Designing a nanobody against a protein adenylyltransferase

The only histidine in this protein adenylyltransferase sequence sits on its N-terminal helix. The nanobody covers that helix, a loop rich in glutamate and the C-terminal tail.

Target sequence: MKTLSEIHSILSTYKEELRKRYKVKDIGIFGSYVRGEEEEKSDLDILVDFEKDAEIGLLEFVNMENYLSDLLGIKVDLVEKPVLKPRIGRNILKEVIYL

Starting nanobody: QVKLQESGGGLVQPGESLTLSCAVSVRVSEVALMGWYRQAPGKQREMVASIYRNGNTKYLDSVKGRFTVSRDNTKNTVKLQMNSLKPEDTAIYYCNALLVEERRFYDYWGQGTQVTVSS

A model of the two together, with the target as the first chain:
């Protein structure tokens, strides 16, 4: 199981590849990992926002989620920022920390 | 600029103890995650022990029960108590601090301190 510092290091290393391959504008971590409350089987919650010209479909989104899960060795729960509902999204945006 | 300085390394016999200390130039209670990492020659750096701002700790499996990470807010340090040292614990030990400012991560590393456990 990886710490928040290890996750940060890996994602920072691959940030340029995520931008080039998936047109990621911003990427952040929220949930149990940023609160220090994760357990061995906790999913890693990642918030992503894409470039305005990105045409990311469902298949490519799932591929990105799987890519990140493989890269980190942790099951990633990928969430797209513009899709956030106002009520639930408010809580996520209050705790998210960006790379 | 955040500065981290490790101390307390040295040469010891198997079974002995060492305490590593990391002096931190910002208030240690405000750091999101403090940690100790180690790197032996020819090996990748690995997390040894970490302590979150909320006090939760995490340990490498091979050091659980032997090593304890703690914060001392009075001395503004993070310590790693290493008991029952083994030759495989020989490495350079690094202090790491992960800060959060303006909802962004900032990562800082010390220069390292050598720990050698004679075989």
């Amino acid at each position: 199981m990886k710490t928040l510092s290890e996750i940060h290091s890996i994602l920072s290393t691959y940030k340029e590849e995520l931008r080039k391959r998936y047109k990621v504008k911003d990427i952040g971590i929220f949930g149990s990992y940023v609160r220090g409350e994760e357990e061995e089987k906790s999913d890693l919650d990642i918030l992503v926002d894409f470039e305005k010209d990105a045409e990311i479909g469902l298949l490519e989104f799932v591929n990105m989620e799987n890519y990140l899960s493989d890269l980190l060795g942790i099951k990633v729960d990928l969430v797209e920022k513009p899709v956030l509902k106002p009520r639930i999204g408010r809580n996520i945006l209050k705790e998210v920390i960006y790379l | 600029q955040v500065k981290l300085q490790e101390s307390g390394g040295g040469l010891v016999q198997p079974g002995e103890s060492l305490t590593l200390s990391c002096a931190v130039s910002v208030r240690v209670s405000e750091v999101a995650l403090m940690g100790w990492y180690r790197q032996a020659p020819g090996k990748q750096r690995e997390m040894v022990a970490s302590i979150y701002r909320n006090g939760n700790t995490k340990y490498l499996d091979s050091v659980k029960g032997r090593f304890t990470v703690s914060r001392d807010n009075t001395k503004n340090t993070v310590k790693l108590q290493m008991n029952s040292l083994k030759p495989e614990d020989t490495a350079i030990y690094y202090c790491n601090a992960l800060l959060v400012e303006e909802r962004r991560f900032y990562d800082y590393w010390g220069q390292g301190t050598q720990v050698t456990v004679s075989s």

Every structure and effect described here comes from a computer prediction rather than a measurement. Numbering runs sequentially along each chain, without an antibody scheme. Substitutions are always in the binder, and each variant is compared with the parent sequence, meaning the best design up to that point.

1. Tyr52→Trp changes a CDR2 residue that rests against target Leu4 and Gly36 and hydrogen bonds to Glu38 and the Leu4 backbone. With this substitution, the complex is predicted to be less stable. No reliable pose emerges, so the reason is a guess: tryptophan is bulkier and lacks the tyrosine hydroxyl.

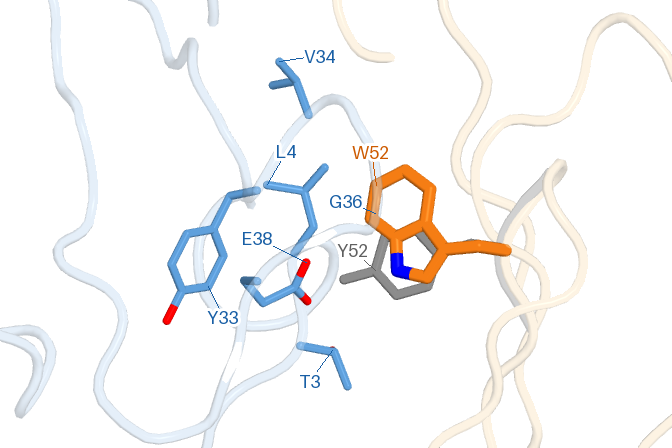
Tyr52→Trp beside target Leu4, Gly36 and Glu38, with the old side chain gray, the new one orange and target residues blue. Only one of the repeated predictions is pictured each time, with dashes for its possible hydrogen bonds; the text follows the consensus of the predictions, so the two can differ.

2. Tyr52→Gly removes that same side chain from between the target's helix and loop. The binder is now expected to bind much less readily. Its placement is again uncertain, but the two substitutions together suggest that tyrosine's particular shape and polar tip matter.

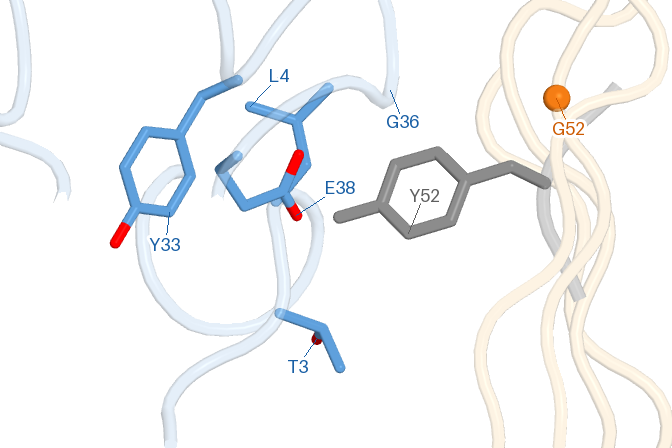
Tyr52→Gly with target Thr3, Leu4, Gly36 and Glu38.

3. Leu98→Ser alters a CDR3 residue lying against Leu4, Ser5 and His8 of the target helix. The predicted effect on binding is strongly negative. The model cannot place the binder with confidence. A small polar group probably leaves this stretch of helix poorly covered.

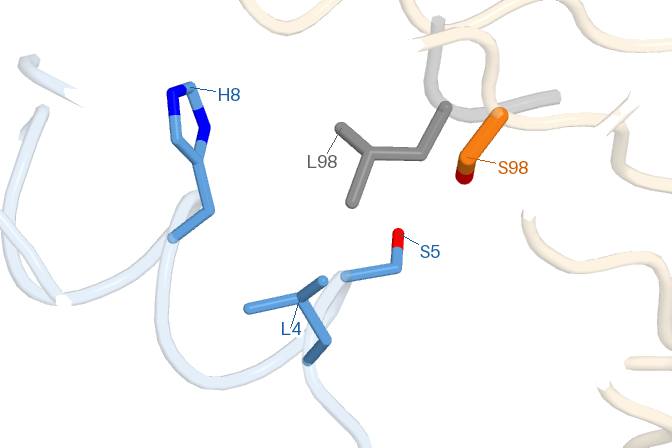
Leu98→Ser with target Leu4, Ser5 and His8.

4. Lys58→Ser, Asn96→Asp and Leu98→Val come together. In the parent, Lys58 touches target Met1 and Thr3 and forms a salt bridge with Glu38, Asn96 hydrogen bonds to target Ser5, and Leu98 covers the helix. Were the binder to take on all three, the expected result would be a large loss of binding. There is no dependable pose, and the blame cannot be divided among them.

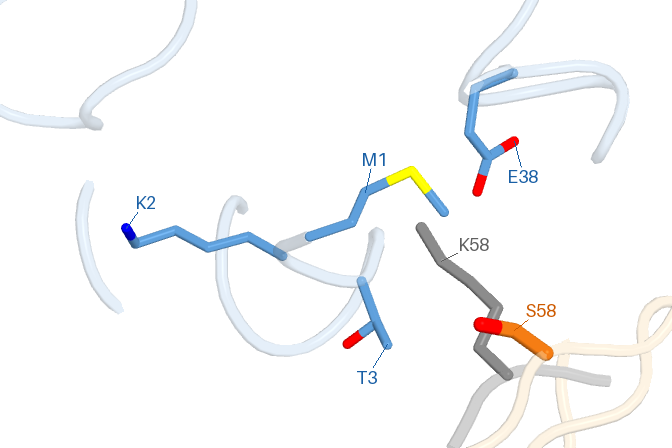
Lys58→Ser with target Met1, Lys2, Thr3 and Glu38.

5. Leu98→Trp puts a large ring where leucine meets target Leu4, Ser5 and His8. This variant is predicted to bind far worse. It has no trustworthy pose either. Since serine also fares badly, the position seems to need the right size as well as hydrophobicity.

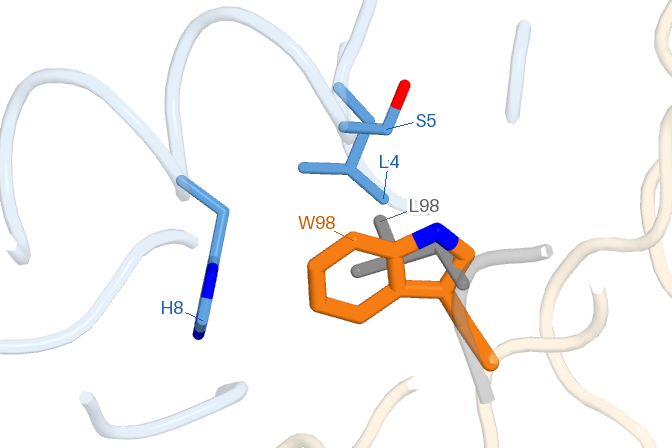
Leu98→Trp with target Leu4, Ser5 and His8.

6. Asn56→Arg replaces a CDR2 residue whose contact is a hydrogen bond to the backbone of target Gly36. The modelled complex becomes more stable. Arginine keeps that bond and reaches target Glu38, adding packing, a backbone hydrogen bond and a salt bridge, although binder Tyr52 loses its own bond to Glu38. A long, positive side chain plausibly suits this acidic loop. Arg56 enters the parent sequence.

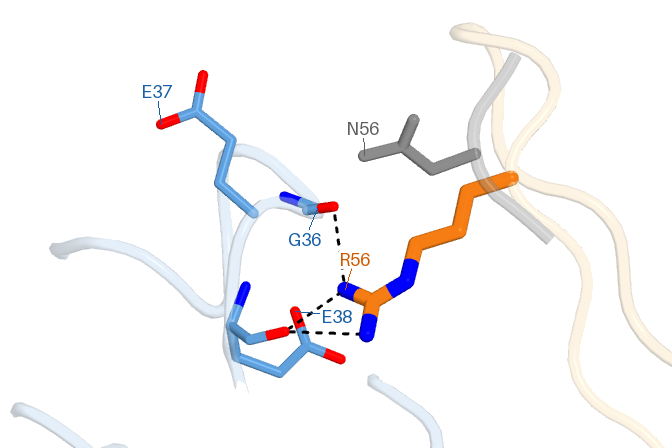
Asn56→Arg with target Gly36, Glu37 and Glu38.

7. Arg56→His swaps out the arginine that engages target Gly36 and Glu38. The binder is now predicted to bind less readily. Histidine holds the Gly36 bond and leans on target Glu37, and binder Tyr52 regains its bond to Glu38, but the salt bridge from position 56 is gone. Like asparagine, histidine is shorter and mostly uncharged, which likely explains the drop.

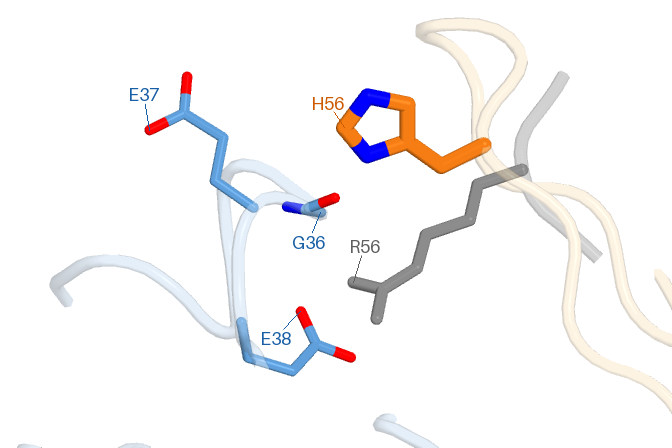
Arg56→His with target Gly36, Glu37 and Glu38.

8. Lys58→Arg changes a CDR2 residue that now bonds to the target's Lys2 backbone, touches Thr3 and pairs with Glu38. The computed effect on binding is roughly neutral. Arginine preserves the salt bridge and the Thr3 contact, while packing against target Met1 and moving the backbone bond there. Either positive residue appears to serve, and the parent keeps lysine.

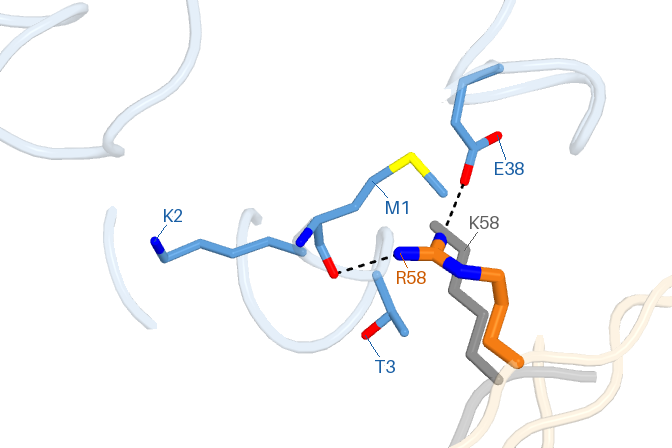
Lys58→Arg with target Met1, Lys2, Thr3 and Glu38.

9. Tyr52→Leu, Lys58→Gly and Asp107→Ser are combined. The original residues contact target Leu4 and Gly36, target Lys2, Thr3 and Glu38, and target His8, respectively. Taking them on would mean a large predicted loss of binding. No convincing pose results. Losing tyrosine fits the earlier results at position 52, but this variant isolates nothing.

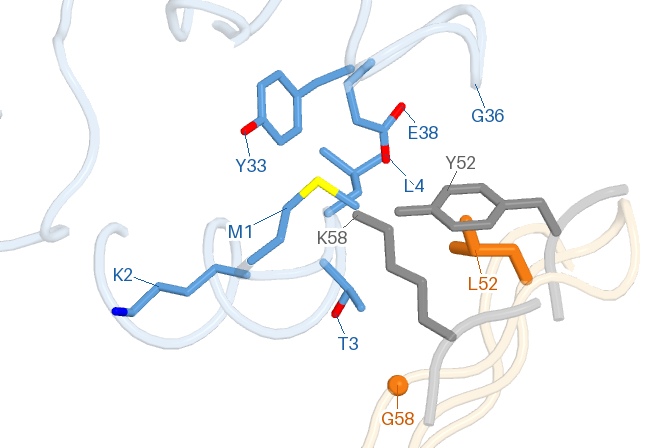
Tyr52→Leu and Lys58→Gly with target Met1, Thr3, Leu4, Gly36 and Glu38.

10. Arg103→Asn, Phe105→Asp and Asp107→Asn all fall in CDR3. Arg103 contacts target Lys94, Phe105 nestles among target Leu4, His8, Ile29, Ile97 and Leu99, and both make backbone hydrogen bonds with target Tyr98. Asp107 touches target His8. The variant is expected to bind worse. The binder shifts and positions 103 and 105 lose steady contact, while Asn107 hydrogen bonds to target Ser9 and the Ser5 backbone. Putting a charge into a hydrophobic pocket is a plausible cause, though not separable here.

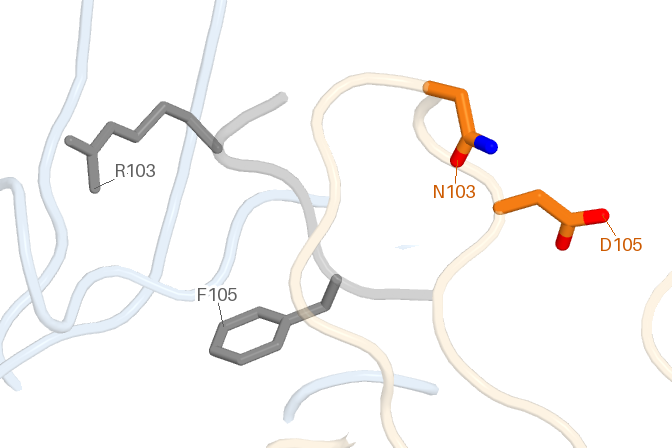
Phe105→Asp and Arg103→Asn, with the parent binder overlaid on the variant's pose and no target residue near enough to be drawn.

11. Asp107→Gln changes only the residue resting against target His8. The complex is predicted to be far more stable. Glutamine lies against target Ser5 and hydrogen bonds to its backbone, as well as to His8 and Ser9. Nearby, binder Tyr37 moves its hydrogen bond from target Ser5 to Thr3. The longer, neutral amide can both donate and accept hydrogen bonds, which probably suits this polar side of the helix. Gln107 is carried forward.

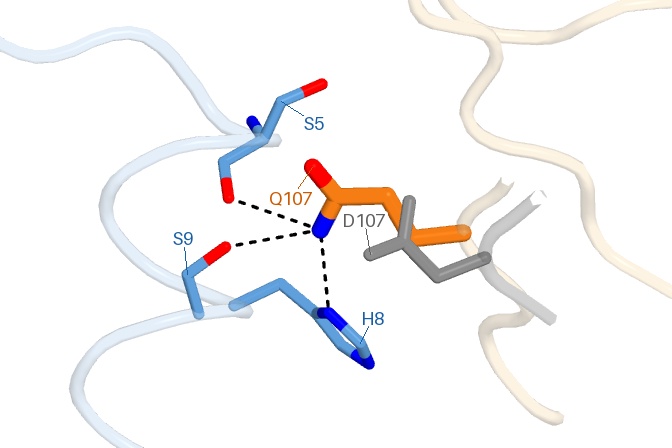
Asp107→Gln with target Ser5, His8 and Ser9.

12. Phe105→Ile replaces the ring that sits among target Leu4, His8, Ile29 and Ile97. The binder is now modelled as binding much less readily. Isoleucine touches target His8, Ile97 and Tyr98 and retains the backbone pairing with Tyr98, but no longer reaches Leu4 or Ile29. Hydrophobicity alone seems insufficient without the reach to fill the pocket.

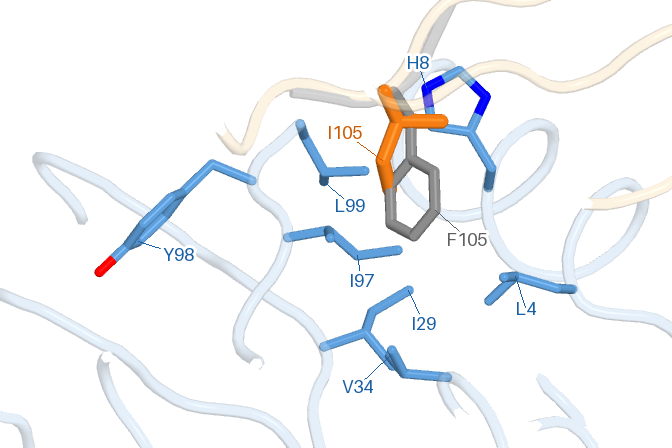
Phe105→Ile with target Leu4, His8, Ile29, Ile97 and Tyr98.

13. Arg56→Glu, Leu98→Glu and Phe105→Met affect the salt bridge to target Glu38, the packing against target Leu4 and His8, and the pocket by target Ile29 and Ile97. Their predicted effect on binding is strongly negative. The pose is too uncertain to read. Charge repulsion at 56, a buried charge at 98 and the missing ring could each contribute.

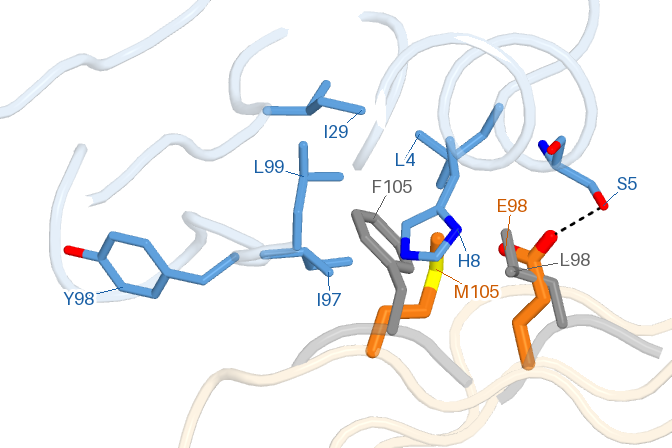
Phe105→Met and Leu98→Glu with target Leu4, Ser5, His8, Ile29 and Ile97.

14. Arg103→Gly strips a residue that touches target Lys94, bonds to the Lys94 and Val96 backbones and pairs its own backbone with Tyr98. The prediction is essentially no change in binding. Glycine keeps only the pairing with target Tyr98, suggesting that the arginine side chain adds little despite its contacts. The parent retains Arg103.

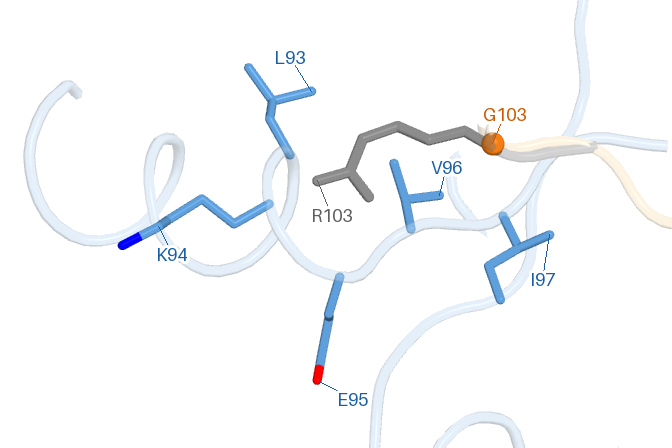
Arg103→Gly with target Lys94, Glu95, Val96 and Ile97.

15. Val28→Asp, Ala32→Val and Val100→Ala span CDR1 and CDR3. The first two residues make no lasting target contact, while Val100 touches target Ile97. This variant is predicted to bind better. Asp28 stays out of contact, Val32 just grazes target Leu4, Val34 and Ile97, and Ala100 still meets Ile97. These small differences do not clearly explain the gain or single out a substitution. All three join the parent sequence.

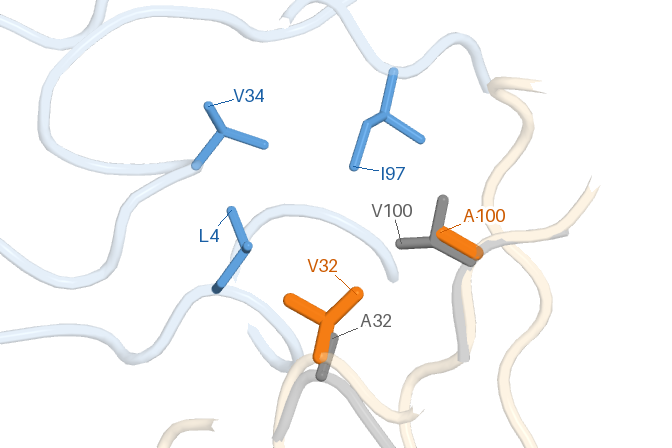
Val100→Ala and Ala32→Val with target Leu4, Val34 and Ile97.

16. Phe105→Asp, this time alone, replaces the residue contacting target Leu4, His8, Ile29, Ile97 and the Tyr98 backbone. The complex is expected to be far less stable. Aspartate touches only Ile97, the backbone pairing disappears, and binder Tyr52 loses its bond to target Leu4. As with isoleucine, the pocket is probably underfilled, now with the added cost of a charge.

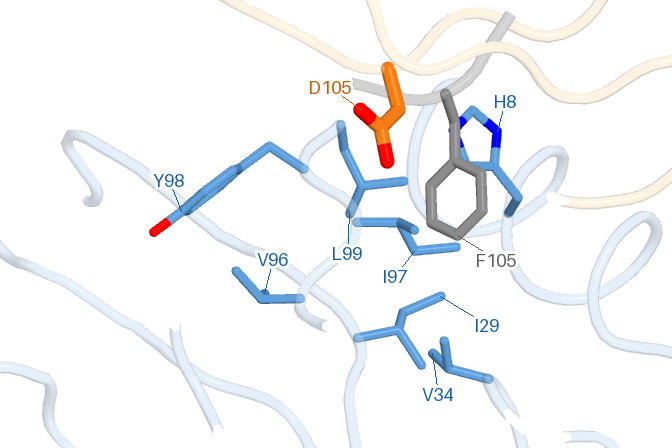
Phe105→Asp with target His8, Ile29, Ile97 and Tyr98.

The best design overall is variant 15, carrying Val28→Asp, Ala32→Val, Asn56→Arg, Val100→Ala and Asp107→Gln. It has a confidently modelled interface and is predicted to bind far better than the starting nanobody.

Final sequence: QVKLQESGGGLVQPGESLTLSCAVSVRDSEVVLMGWYRQAPGKQREMVASIYRNGRTKYLDSVKGRFTVSRDNTKNTVKLQMNSLKPEDTAIYYCNALLAEERRFYQYWGQGTQVTVSS

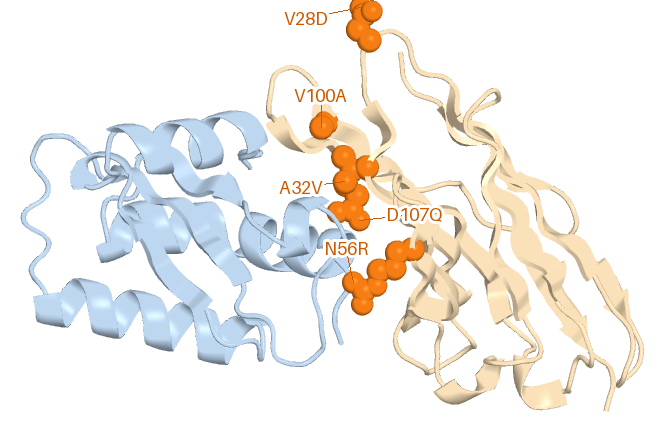
The final complex, with the target pale blue, the binder pale orange and side chains that differ from the start shown as orange spheres.

For this target, the predictions favor a closely fitted hydrophobic core around its Leu4, supplied by binder Tyr52, Leu98 and Phe105. Position 52 prefers tyrosine's ring and hydroxyl, 98 a medium-sized aliphatic side chain, and 105 an aromatic ring that reaches target Ile29. Around that core, they favor glutamine at 107 for target Ser5, His8 and Ser9, and positive residues facing target Glu38: arginine at 56 and lysine or arginine at 58. Position 103 seems to need only its backbone pairing with target Tyr98. They disfavor glycine or tryptophan at 52, serine or tryptophan at 98, a smaller or charged residue at 105, and giving up the salt bridge at 56.